Researcher: The site centres on a loop leucine, set between a tryptophan and a tyrosine, in an SMI1/KNR4 family protein from Chryseobacterium sp. KBW03. The binder is a nanobody, and numbering runs sequentially along each chain.

The target is: MGVQPDMIKAKEKELSIQLTDELSIFFQNISKLILEGVEINFTELADETIQKKQYLTLGEFWLYGDGDQLLYNLENHHIYIFAHENQPPKAIKVANSFTDFIEKKLVTYLKEYE

The starting binder is: QVQLQESGGGLVQAGGSLRLSCAASGTTYGIDSMGWYRQAPGKEREFVATITSIDIIIYADSVKGRFTISRDNAKNTVYLQMNSLKPEDTAVYYCAVRRRLSLSPRDFSIYWGQGTQVTVSS

Modeller: Every structure and effect on binding here is computed, not measured. Each design is built on and compared with the best so far, the reference.

Researcher: Binder I54 rests against target L63, K105 and T108. Binder R98 hydrogen-bonds to the target backbone at W62, L63 and G65 and lies against L63 and Y64. Does I54V/R98P help, hurt or do nothing?

Modeller: It is predicted to hurt. No reliable pose emerges. Proline cannot donate arginine's hydrogen bonds and valine shortens the hydrophobic contact, so either may be responsible.

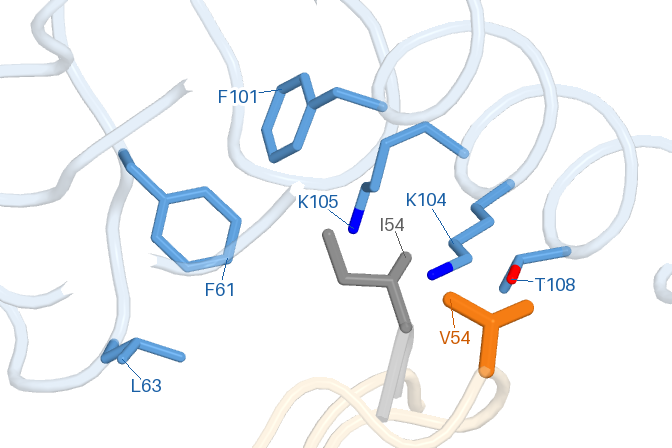
I54V is shown near target L63, K105 and T108, with the old side chain gray, the new one orange and target residues blue. In every panel, a dashed line is a polar contact in that particular model; the text goes by what most predictions agree on, which may be fewer bonds.

Researcher: Binder S33 hydrogen-bonds to the backbone of target L63, and binder I58 touches target I81. Assume S33Y/I58R is introduced. Is binding predicted to drop?

Modeller: Yes, it is. The binder's placement becomes uncertain. Tyrosine may crowd the loop, or arginine may bring charge to a hydrophobic patch.

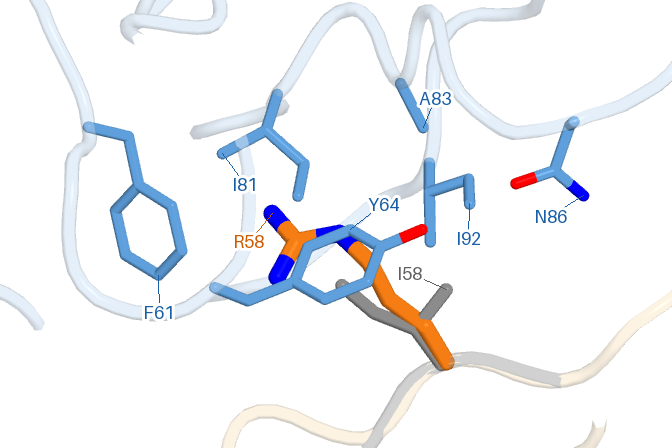
I58R is laid onto the earlier pose, near target F61, Y64 and I81.

Researcher: Binder T50 sits against target Y64. Could T50A strengthen binding?

Modeller: No, predicted binding weakens. The pose is no longer dependable, perhaps because alanine is too small to support the tyrosine ring.

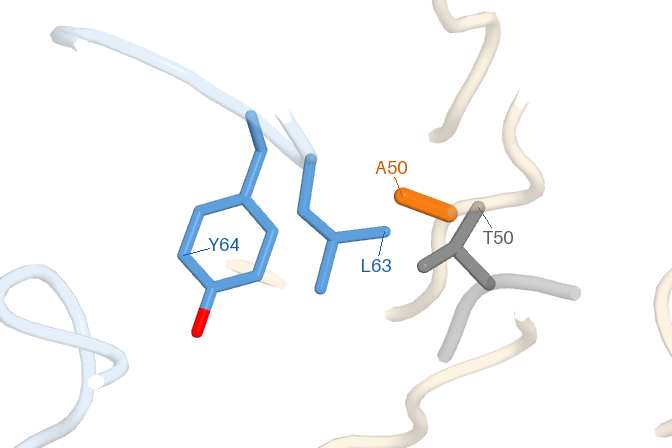
T50A appears beside target L63 and Y64.

Researcher: Binder D32 touches target L63 and lies near the like charge of E36. Binder S53 only grazes target L63 and T108. How do you rate D32L/S53Y?

Modeller: It helps predicted binding and becomes the reference. Both new side chains contact target E36 and L63, while binder Y53 also reaches target Y109 and hydrogen-bonds to the E36 backbone. Binder R98 trades its backbone bonds to target L63 and G65 for one to Y64 and a salt bridge with D66. Less repulsion and fuller packing are both plausible reasons, but their contributions cannot be separated.

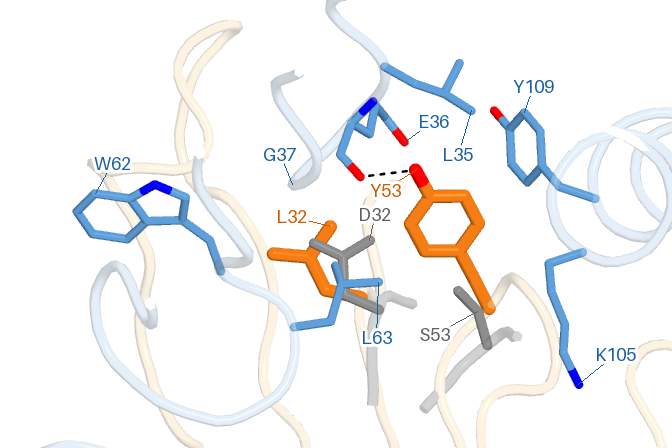
D32L/S53Y is shown with target E36, L63 and Y109.

Researcher: Binder Y53 now has those contacts, and binder I54 touches target L63, K105, L106 and Y109. With Y53T/I54E, is binding predicted to drop?

Modeller: Yes, sharply. No clear pose remains. Threonine probably cannot match the ring's reach, and glutamate may be costly to bury beside leucines, even with a lysine nearby.

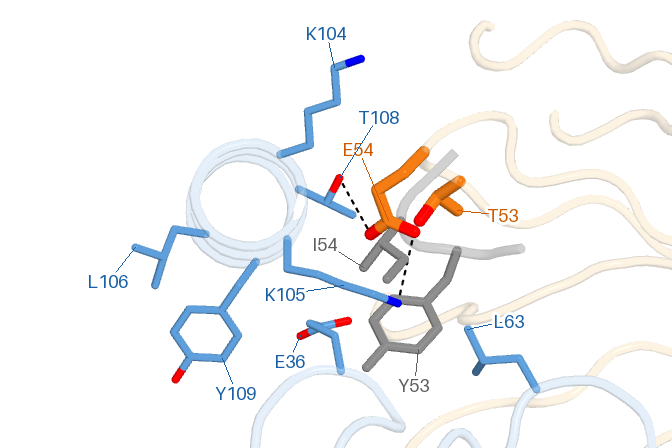
Y53T/I54E is shown among target E36, L63, K105 and Y109.

Researcher: Binder S33 bonds to the target's L63 backbone, while binder R106 forms salt bridges with target E39 and E60 and leans on W62. Could S33G/R106A boost affinity?

Modeller: No, it is expected to reduce it greatly. The complex becomes uncertain. Losing the serine hydroxyl, the charge pairing or both could explain that.

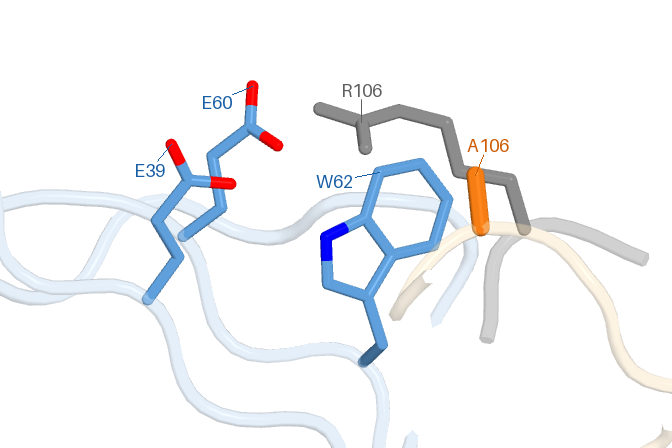
R106A appears with target E39, E60 and W62.

Researcher: Binder R98 engages target L63, the Y64 backbone and D66, and binder F108 touches target W62 and D66. Is R98N/F108Y helpful, harmful or neutral?

Modeller: Very harmful, by prediction. There is no trustworthy pose, but short, neutral asparagine cannot keep the salt bridge. The added tyrosine hydroxyl may also contribute.

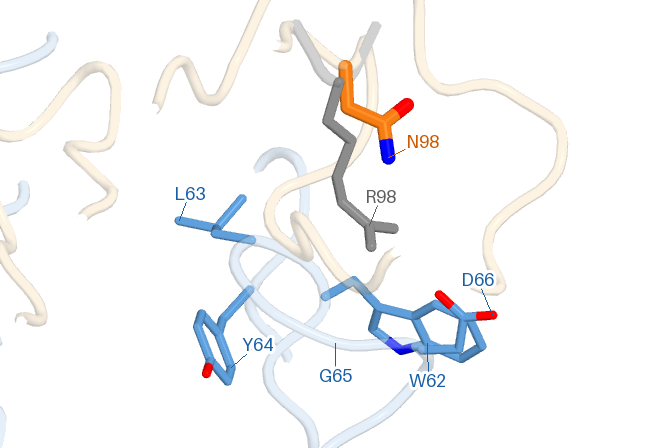
R98N is overlaid on the earlier pose beside target L63, Y64 and D66.

Researcher: Binder S33 meets the target's L63 backbone, and binder T50 meets target Y64. Suppose they become S33Y/T50F. Does predicted binding fall?

Modeller: Yes, a long way. The binder finds no convincing position. Aromatic rings may simply need more room than the target loop leaves here.

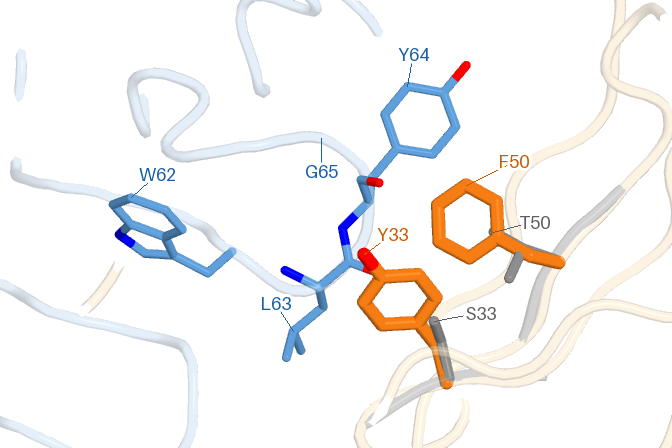
S33Y/T50F is laid onto the earlier pose against target W62, L63 and Y64.

Researcher: Binder I54 contacts target L63, K105, L106 and Y109. Could I54L improve binding?

Modeller: No, predicted binding stays about level, so the reference keeps isoleucine. Leucine retains target L63 and K105 but loses L106 and Y109, and binder P105 loses target G37. A hydrophobic side chain of this size seems sufficient.

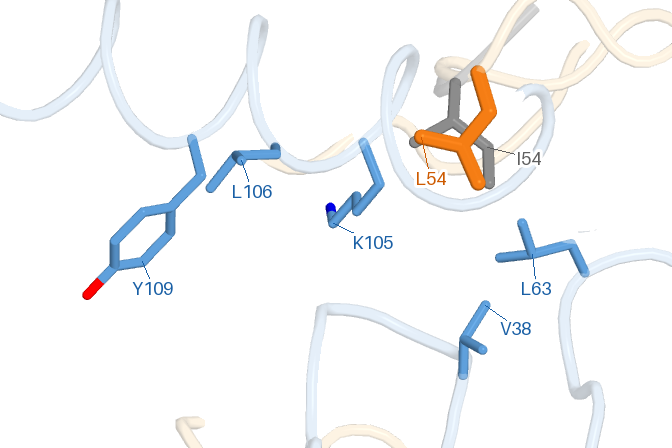
I54L is shown with target L63, K105, L106 and Y109.

Researcher: Binder G30 hardly reaches target Y113, while binder Y53 lies against target E36, L63 and Y109. What is your rating of G30Y/Y53R?

Modeller: It hurts predicted binding badly. The pose is unresolved. Arginine might look suited to target E36, yet may not reproduce the ring's fit. Replacing glycine could also strain the binder's CDR1 loop.

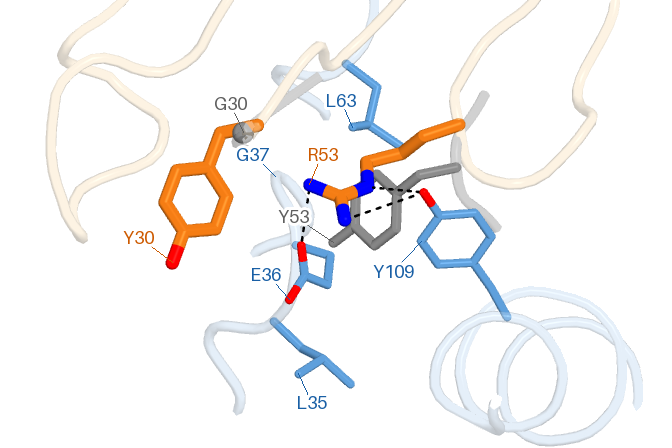
G30Y/Y53R appears with target E36, L63 and Y109.

Researcher: Binder Y53 and I54 both touch target L63 and Y109, and the tyrosine bonds to the target's E36 backbone. Assuming Y53L/I54T, should binding drop?

Modeller: Yes, the predicted drop is large. No firm placement survives. Leucine's side chain cannot make that hydrogen bond, and threonine offers less hydrophobic surface, so both may cost something.

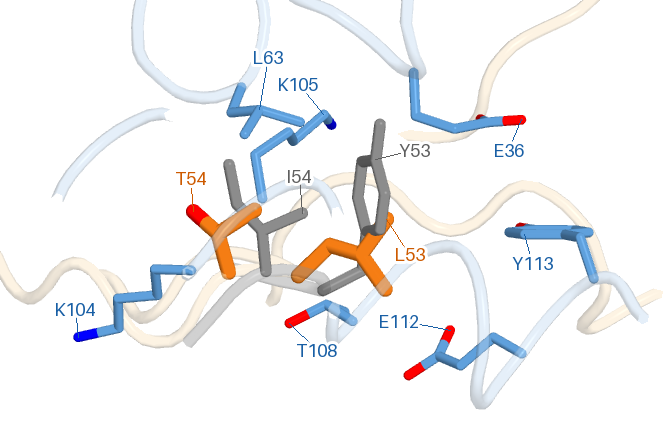
Y53L/I54T is shown near target E36, L63, K105 and T108.

Researcher: Binder Y53 has that same backbone bond, and binder I58 now rests on target Y64. Could Y53F/I58L raise affinity?

Modeller: No, modelled affinity falls steeply. Although both replacements are conservative, the pose becomes unreliable. The missing hydroxyl is a reasonable suspect, but leucine's different branching could matter too.

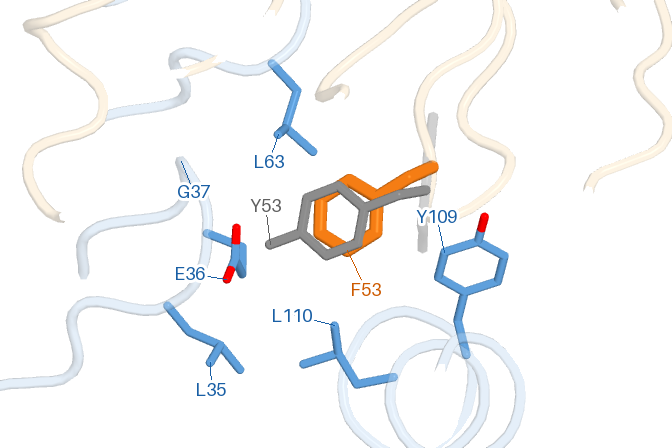
Y53F is shown beside target E36, L63 and Y109.

Researcher: Binder R98 touches target L63, bonds to the Y64 backbone and pairs with D66. Does R98D help, hurt or change little?

Modeller: It is predicted to hurt severely. No dependable complex results. Aspartate lacks arginine's reach and would probably repel target D66. As a lone replacement, it points directly to this position's importance.

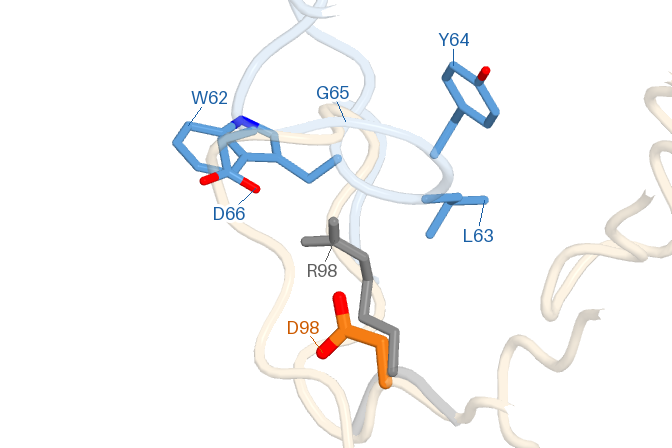
R98D is placed on the earlier pose near target Y64, G65 and D66.

Researcher: Binder I58 lies against target Y64. If I58P is introduced, is binding expected to weaken?

Modeller: Yes, greatly. The binder's position is left in doubt. Proline removes a backbone hydrogen-bond donor and restricts the chain, which may distort this stretch of CDR2.

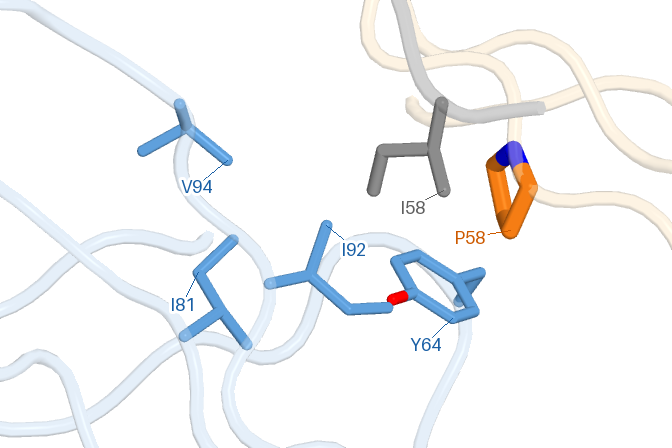
I58P appears with target Y64, I81, I92 and V94.

Researcher: Binder T50 touches target Y64, and binder F108 touches target W62 and D66. Could T50Y/F108N boost binding?

Modeller: No, it greatly reduces predicted binding. No reliable pose emerges. Tyrosine may crowd the loop, while asparagine gives up hydrophobic surface beside the tryptophan.

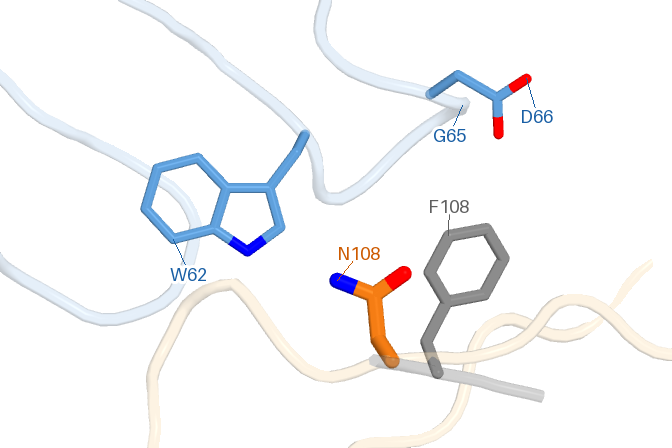
F108N is shown with target W62, G65 and D66.

Researcher: Binder I58 still rests on target Y64. Does I58F help, hurt or make no difference?

Modeller: It helps predicted binding, so the reference becomes D32L/S53Y/I58F. Binder F58 keeps target Y64 and adds F61, I81, I92 and V94. The broad ring appears to cover a hydrophobic patch that isoleucine only partly reaches, and that leucine, proline or charged arginine would suit less well.

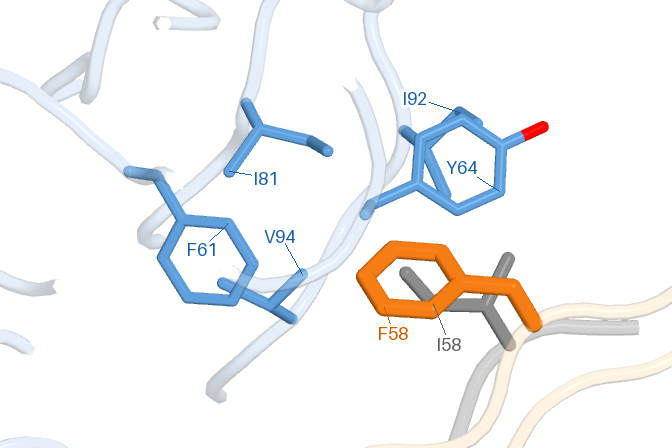
I58F is shown among target F61, Y64, I81, I92 and V94.

Researcher: Binder S33 bonds to the target's L63 backbone, and binder R98 to the target's Y64 backbone and D66. Assume S33F/R98Y. Is binding predicted to drop?

Modeller: Yes, steeply. The pose is uncertain. Rings probably fit poorly where a small hydroxyl and a long positive side chain meet the loop.

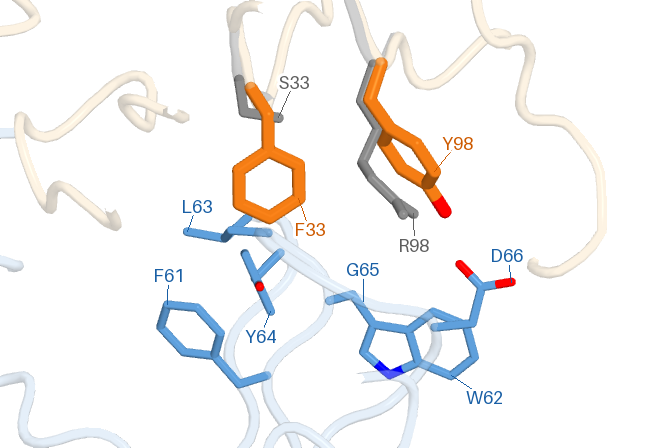
S33F/R98Y is laid onto the earlier pose with target L63, Y64 and D66.

Researcher: Binder P105 rests on target G37 and W62, and binder F108 on target D66. Could P105N/F108L strengthen binding?

Modeller: Yes, it is predicted to, and it becomes the reference. Binder N105 keeps proline's contacts and hydrogen-bonds to target E39 and the backbone of L35 and G37. Binder L108 meets target W62, binder L32 gains target G37, and binder R98 bonds to the target's G65 backbone. The added hydrogen bonds are a plausible cause, though neither replacement is isolated.

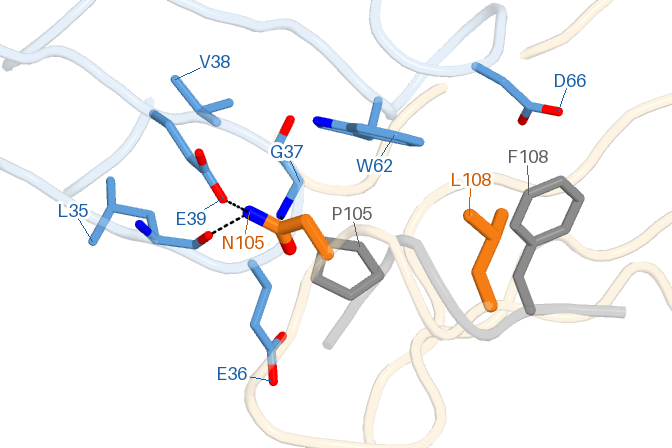
P105N/F108L appears with target L35, G37, E39 and W62.

Researcher: Binder R100 lies against target E36 in a salt bridge, and binder N105 bonds to target L35, G37 and E39. Does R100K/N105Y help, hurt or do nothing?

Modeller: It hurts predicted binding, so the reference stands. Lysine keeps the salt bridge without the packing, tyrosine makes no lasting contact, and binder L32 loses target G37. Losing asparagine's hydrogen bonds may explain the drop, though lysine could contribute.

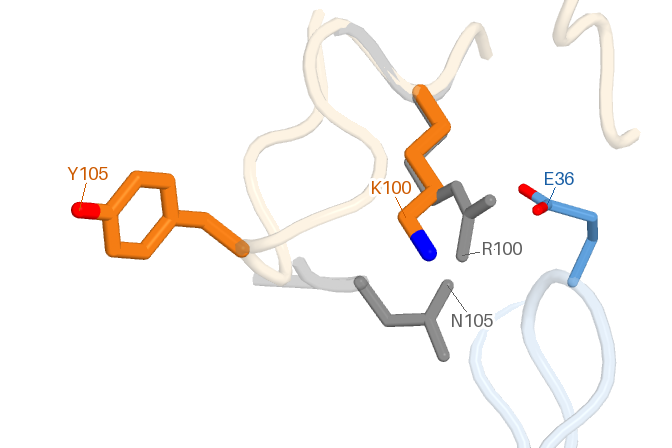
R100K/N105Y is shown near target E36, with the old binder laid onto the new pose.

Researcher: Which design is best overall?

Modeller: D32L/S53Y/I58F/P105N/F108L, which has a confidently modelled interface and is predicted to bind far better than the start.

Its sequence is: QVQLQESGGGLVQAGGSLRLSCAASGTTYGILSMGWYRQAPGKEREFVATITYIDIIFYADSVKGRFTISRDNAKNTVYLQMNSLKPEDTAVYYCAVRRRLSLSNRDLSIYWGQGTQVTVSS

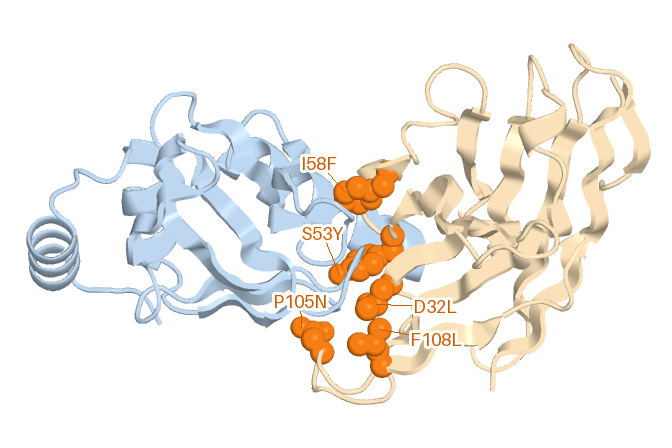
The final complex shows the target in pale blue and the binder in pale orange, with side chains that differ from the start as orange spheres.

Researcher: What does this target want from a binder?

Modeller: The predictions favor surrounding target L63 with binder L32, Y53 and isoleucine or leucine at 54, and covering the patch around target F61 and V94 with binder I56 and aromatic F58. They favor hydrogen bonds to the target backbone from binder S33, Y53, R98 and N105. Binder arginines 98, 100 and 106 pair with target D66, E36 and E60 respectively, and binder L108 rests on target W62.

In the binder, they argue against an acid at 98, proline at 58 and alanine at 50. Rings at 33, 50 or 105, polar residues at 54 and loss of Y53 also look unfavorable, though that evidence comes only from paired replacements.